Designing a minibinder for PqqD

Our target is PqqD from Kitasatospora, a small protein involved in making the coenzyme PQQ. The site is a hydrophobic strand, together with neighbouring loops and a patch formed by helices.

Here is the target sequence: MGGAWGTADGPWVGRGSPAHPIGWRLRTGVRLTEDGACDPPVLLHPEGVLLLNERSAAVLRLCDGSRGAGAITAALSAEFAEVAAEQVLAFLAGIAEQGLIEGVCLGERGGG

And here is the starting binder, 70 residues long: MSEFEYYMKLFQEVAEKDPEKALEIIEKLLEIREYMPFGPPYRFNKKNIKYFLYFIFYVRKYRKIKKLLQ

Folding the sequences together gives this model.
């Protein structure tokens, strides 16, 4: 087995790769609400509330631990026109930076 | 400061005292969000959370009015 850290991009480990696929999920204590036709979608968390729009809510709805950014982008493209993977990645990175979503390894579900 | 943040600050100045102006600003806020693909989400923290409650109240009011006019 070669050297330690060499092929993985350090700052982008949450992005996922074919060898270490990452699925996105909401962290514990974070809840997406899309109640009622009159209410805007929001992400509730212990430090406050994050207002969302229709597309950002759709991204977070798909964050259930089973999908990486590519799968999320593909699912959104079935619902919305002109979905750019780069925009989805930037949005996910921003939400992760706020501590509201986390990456989990696909294919290794905890505790079975 | 983004256009959404600008109008959100205006909304917070009138939310408690000018319902007609509050509704006008809510219409603008919703129009801005409708055209944003993944625009930056707006955060309410513990210091301004009461304006989230006013925001929801006026969004509900606006959308009920709009539905009745259709």
């Amino acid at each position: 087995m070669g050297g330690a850290w060499g092929t993985a991009d350090g700052p982008w480990v949450g992005r996922g790769s074919p060898a270490h696929p990452i699925g996105w999920r909401l962290r514990t204590g974070v809840r997406l609400t899309e109640d009622g036709a009159c209410d805007p979608p929001v992400l509730l968390h212990p430090e406050g509330v994050l207002l969302l729009n229709e597309r950002s809510a759709a991204v977070l709805r798909l964050c259930d631990g089973s999908r990486g950014a590519g799968a999320i982008t593909a699912a959104l493209s079935a619902e919305f026109a002109e979905v750019a993977a780069e925009q989805v990645l930037a949005f996910l990175a921003g939400i992760a930076e706020q501590g509201l979503i986390e990456g989990v390894c696909l294919g290794e579900r905890g505790g079975g | 400061m983004s256009e959404f943040e600008y109008y959100m600050k205006l909304f917070q100045e009138v939310a408690e005292k000018d319902p007609e102006k509050a509704l006008e600003i809510i219409e603008k806020l919703l129009e801005i969000r409708e055209y944003m693909p993944f625009g930056p989400p707006y955060r309410f923290n513990k210091k301004n959370i009461k304006y989230f409650l006013y925001f929801i109240f006026y969004v509900r009011k606006y959308r009920k009015i709009k539905k009745l006019l259709q």

All the structures and binding effects that follow, however plausible, are computed predictions rather than measurements.

At the outset, the binder's short strand, residues 41 to 44, pairs with target Val49 and Leu51. From the preceding loop, binder Phe38 reaches among target Val59, Leu76, Val88 and Phe91. The binder's third helix lies along the target loop from Ala37 to Pro40. Each mutant is made from, and compared with, the best design so far, which we call the template.

We begin with Val59→Ala, which is expected to be a weaker binder. In the third helix, valine rests against target Pro40, whereas alanine only grazes target Asp39. The loss of hydrophobic cover over the proline is the likely cost.

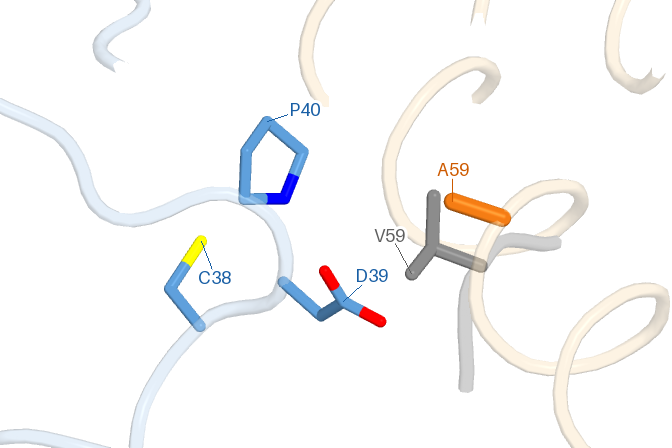
Val59→Ala near target Cys38, Asp39 and Pro40, with the old side chain gray, the new one orange and target residues blue. Each close-up shows one of several predicted models, with close polar atoms joined by dashes; a bond that most other predictions lack is treated as absent in the text.

One turn along, Arg63→Lys is predicted to be tolerated. Arginine touches target Cys38 and hydrogen-bonds to its backbone and that of Ala37. Lysine instead forms a salt bridge with target Asp39, apparently an even trade, so the template stays.

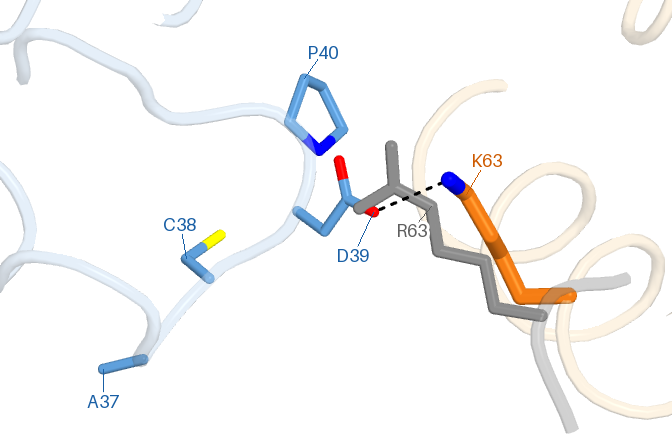
Arg63→Lys beside target Ala37, Cys38 and Asp39.

For Arg63→Ile, the predicted effect is neutral. Isoleucine still touches target Cys38 but cannot make arginine's hydrogen bonds, which suggests that they add little. Arginine is retained.

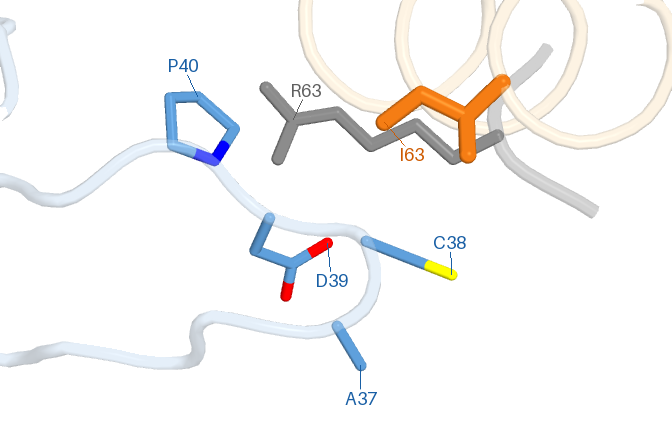
Arg63→Ile with the target loop from Ala37 to Pro40.

Met36→Asn + Phe52→Val + Arg60→Lys is predicted to be damaging. Binder loop residue 36 loses its backbone hydrogen bond to target Asn53. In the third helix, Val52 keeps phenylalanine's contact with target Val49 but no longer reaches Val42, and Lys60 fails to preserve the salt bridge to target Asp39. Any of these losses could be responsible.

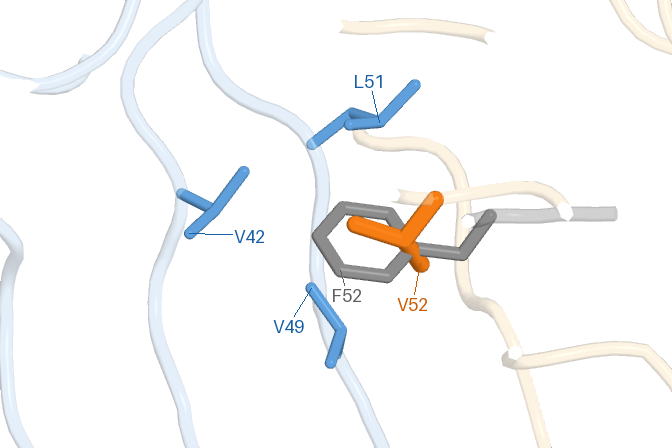
Phe52→Val facing target Val42, Val49 and Leu51.

With Met36→Leu, binding is expected to be about the same, and the template stands. The hydrogen bond to target Asn53 survives, as it can when the backbone supplies it.

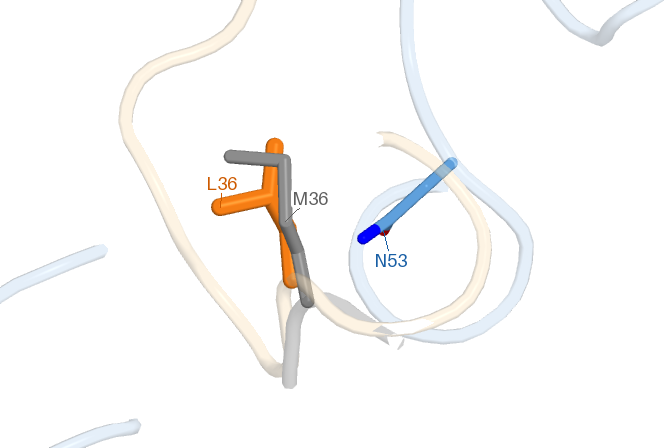
Met36→Leu next to target Asn53.

Now consider Phe44→Met, whose predicted effect is strongly negative. In the binder's strand, phenylalanine pairs its backbone with target Val49 and lays its ring against Leu51. The mutant cannot be placed reliably on the target, so we have no new contacts to read. Perhaps the rigid ring steadies the strand in a way that flexible methionine cannot.

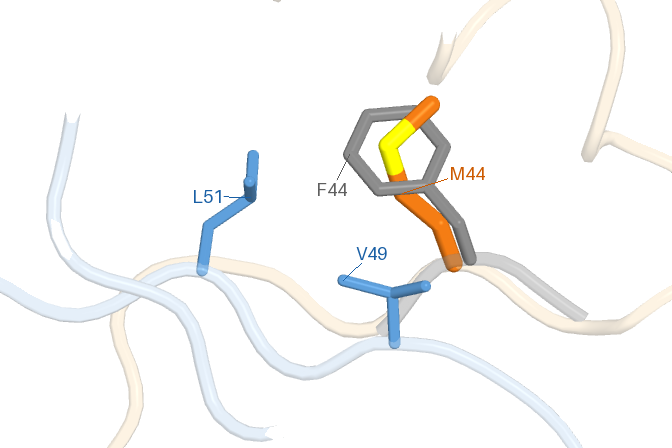
Phe44→Met with target Val49 and Leu51.

Pro37→Val + Gly39→Ile + Lys46→Arg is expected to be a much weaker binder. The original loop residues make only glancing contacts, Pro37 and Gly39 around target Asn53, and Lys46 near target Pro46 and Glu47. Yet no dependable binding arrangement emerges for the mutant. Proline and glycine may shape the turn that presents binder Phe38, though we cannot separate the three changes.

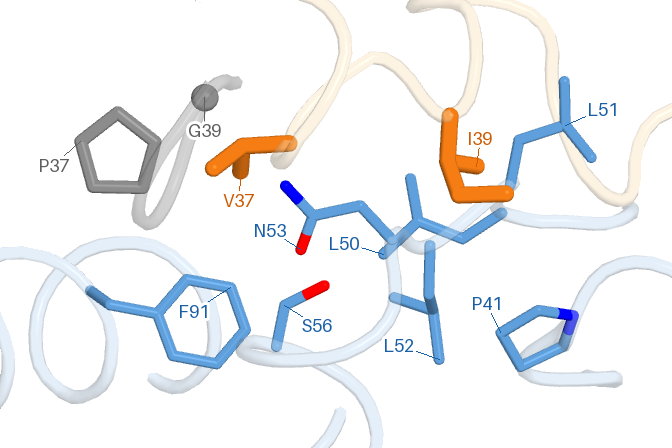
Pro37→Val + Gly39→Ile, laid onto the earlier design's pose, near target Leu50, Asn53, Ser56 and Phe91.

The predicted effect of Met8→Phe + Gly39→Ala + Tyr42→Phe is negative. In the template, first-helix Met8 skims target Leu51, Gly39 skims target Asn53, and strand residue Tyr42 both pairs with and leans on Leu51. The mutant's placement is uncertain. Losing glycine again is suggestive, but does not establish the cause.

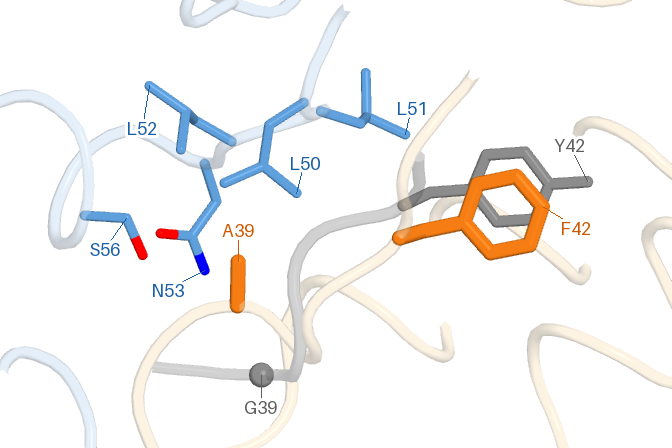
Gly39→Ala + Tyr42→Phe alongside target Leu50 to Asn53 and Ser56.

Lys46→Ser is predicted to be tolerated, without displacing the template. Lysine brushes target Pro46 and Glu47, and serine only Glu47, so there seems little to lose at this loop position.

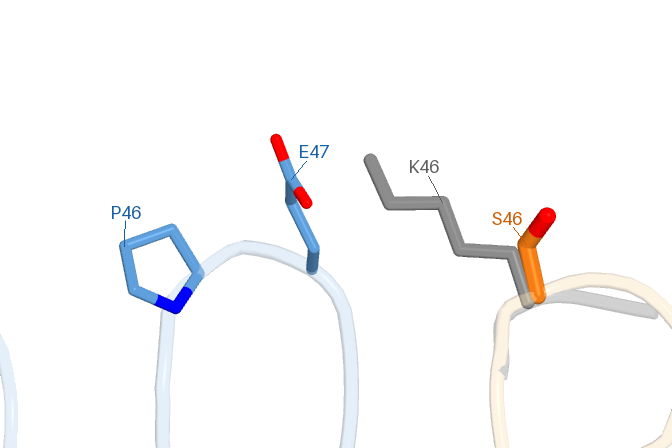
Lys46→Ser near target Pro46 and Glu47.

Pro41→Phe + Arg43→Asn + Ile56→Leu is expected to be a stronger binder. In the strand, proline touched target Leu50, while phenylalanine spreads across Leu51, Leu52 and Asn53. Binder Asn43 keeps a hydrogen bond to target Gln98, adds one to His45 and meets Leu50. In the third helix, Leu56 contacts target Pro40 as isoleucine did, although binder Val59 loses that contact and Tyr42 stops leaning on target Leu51. Replacing proline offers a larger surface and a free backbone NH, both plausibly useful beside a strand, but the credit belongs to the set. All three changes enter the template.

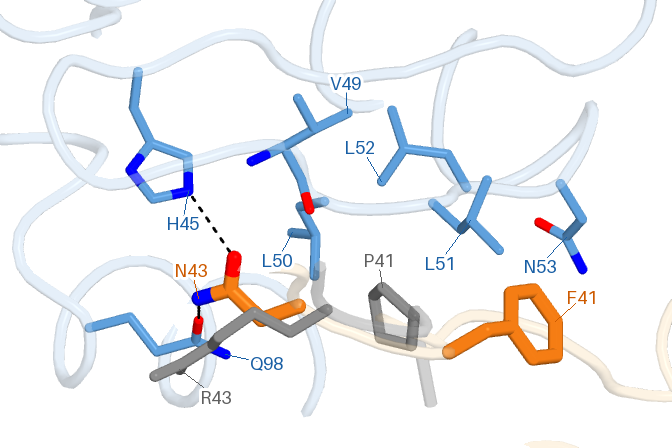
Pro41→Phe + Arg43→Asn with target His45, Val49 to Asn53 and Gln98.

On this template, Met36→Ala is predicted to be advantageous. The backbone hydrogen bond to target Asn53 remains, binder Arg33 gains one to the same residue, and Leu56 reaches target Asp39. Meanwhile, binder Asn43 loses its bond to target Gln98, and Phe44 its contact with Leu51. A smaller side chain may let the loop settle more comfortably. We carry Ala36 forward.

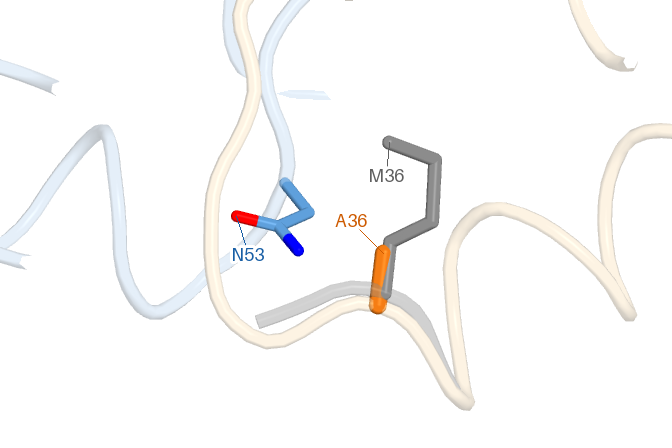
Met36→Ala beside target Asn53.

For Ala36→Gly, the predicted effect is negative. The backbone hydrogen bond to target Asn53 disappears, as does one from binder Gly39 to target Ser56. Glycine may leave this part of the loop too flexible to hold them, and alanine stays.

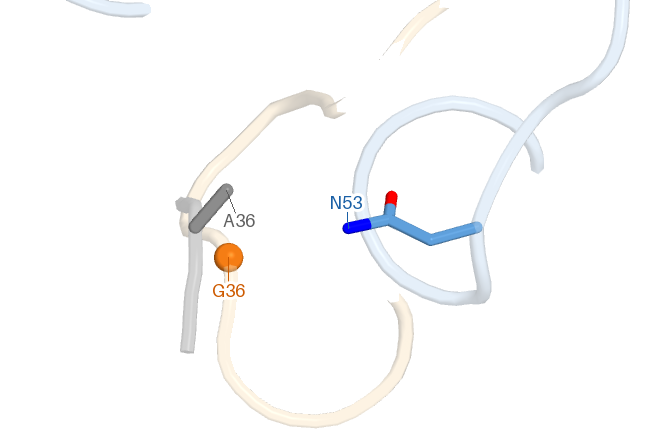
Ala36→Gly beside target Asn53.

Phe41→Tyr is expected to be a weaker binder. In the template, Phe41 pairs its backbone with target Leu51 and lies against Leu51 through Asn53. Tyrosine loses the pairing and makes only faint contact with target Leu50 through Leu52. Its added hydroxyl may be hard to accommodate on this largely nonpolar surface.

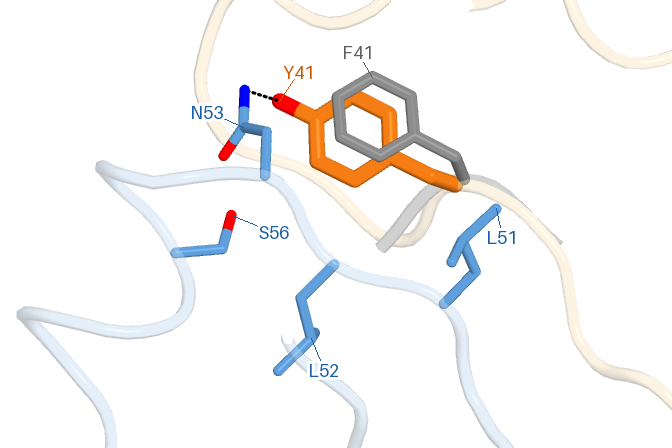
Phe41→Tyr with target Leu51, Leu52, Asn53 and Ser56.

Turning to the second helix, the predicted effect of Arg33→Met is positive. Arginine touched target Asn53 and hydrogen-bonded to the backbone of Leu52. Methionine exchanges these for contacts with target Pro40 and Leu51, while keeping the backbone bond to Asn53. A nonpolar chain seems to suit those neighbours. Elsewhere, binder Pro37 gains a backbone bond to target Arg55, Phe44 returns to target Leu51, and Val59 replaces Leu56 against target Pro40. Met33 joins the template.

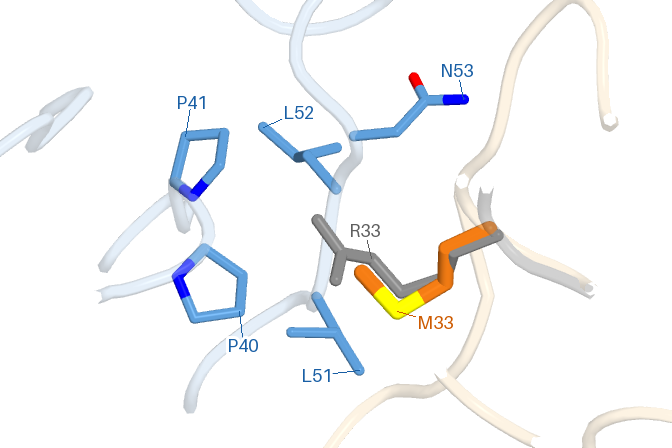
Arg33→Met among target Pro40, Pro41 and Leu51 to Asn53.

Lys46→Leu is expected to leave binding about the same. Leucine makes fuller contact with target Glu47 than lysine did, but a hydrophobic group probably gains little beside a charged one. The template keeps lysine.

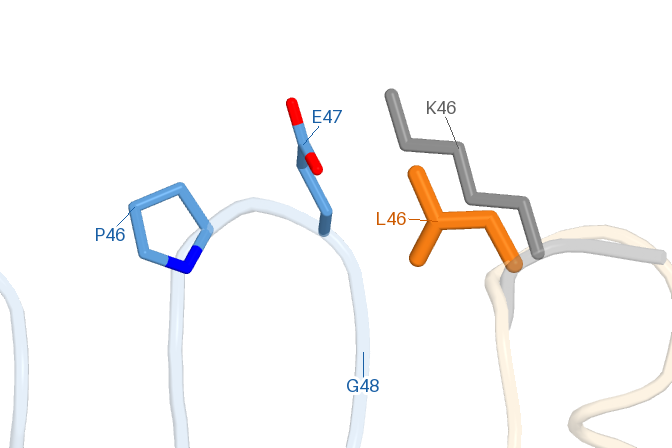
Lys46→Leu near target Pro46, Glu47 and Gly48.

Pro40→Met + Tyr42→Phe + Asn43→Arg is predicted to be tolerated. Binder loop residue 40 still touches target Leu50 and Ile95, but swaps Phe91 for Gly94. Binder Phe42 preserves the backbone pairing with target Leu51, and Arg43 stays against Leu50 while hydrogen-bonding to Gln98 instead of His45. The exchanges appear to balance, and none is kept.

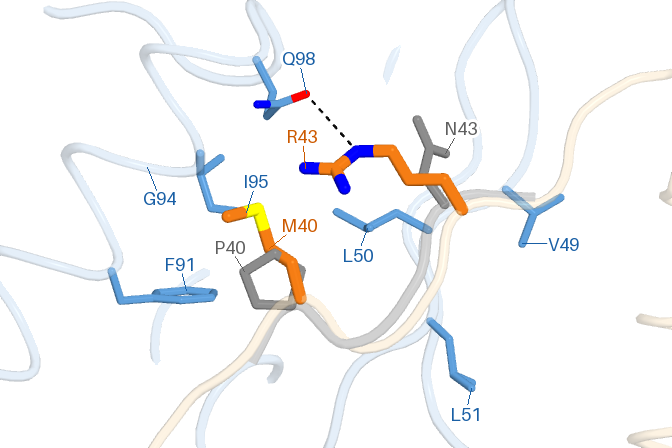
Pro40→Met + Asn43→Arg with target Leu50, Phe91, Gly94, Ile95 and Gln98.

Phe41→Ile is predicted to be damaging. Isoleucine keeps the backbone pairing and the same target neighbours, Leu51 through Asn53, so its own contacts do not explain the result. However, binder Met33 loses target Pro40, and binder Pro37 loses target Arg55 and Gln87. The branched side chain may shift the adjoining loop.

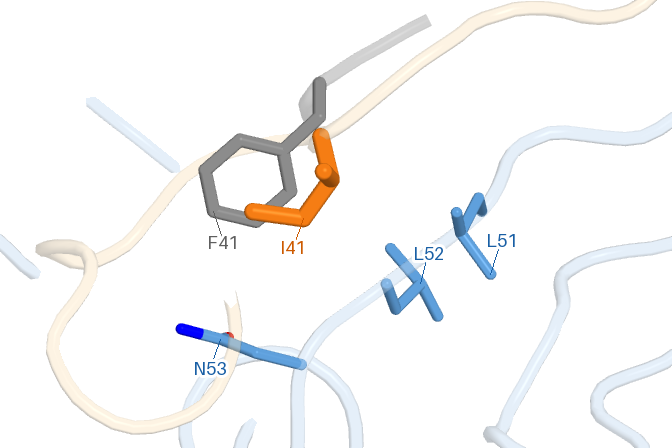
Phe41→Ile against target Leu51, Leu52 and Asn53.

The best design therefore carries Arg33→Met + Met36→Ala + Pro41→Phe + Arg43→Asn + Ile56→Leu. It is expected to be a much stronger binder than the start, and its interface is modelled with confidence.

Its sequence is: MSEFEYYMKLFQEVAEKDPEKALEIIEKLLEIMEYAPFGPFYNFNKKNIKYFLYFLFYVRKYRKIKKLLQ

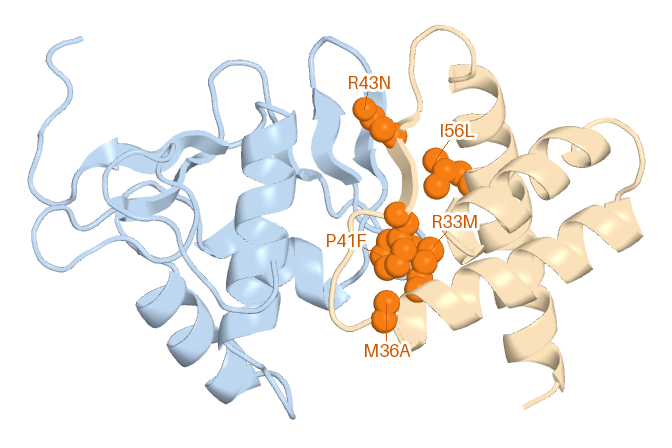
The final complex, with the target pale blue, the binder pale orange and side chains that differ from the start as orange spheres.

So what does this target want? The predictions favor a binder strand paired with target Val49 and Leu51, with phenylalanine at binder positions 41 and 44. Ahead of it, they favor nonpolar Met33 against target Pro40 and Leu51, and small Ala36 beside Asn53. The binder's loop from Pro37 to Pro40 holds Phe38 against the target's helices, an extensive contact whose importance no mutant tests directly. In the third helix, hydrophobic Ile49, Phe52, Phe55 and Val59 cover target Val49, Val42 and Pro40. Binder positions 46 and 63 accept varied side chains, and either asparagine or arginine can supply a hydrogen bond from position 43.

The predictions disfavor tyrosine or isoleucine at binder position 41, methionine at 44, glycine at 36 and alanine at 59. They also suggest caution in replacing Pro37, Gly39, Phe52 or Arg60, although that evidence comes only from combined changes.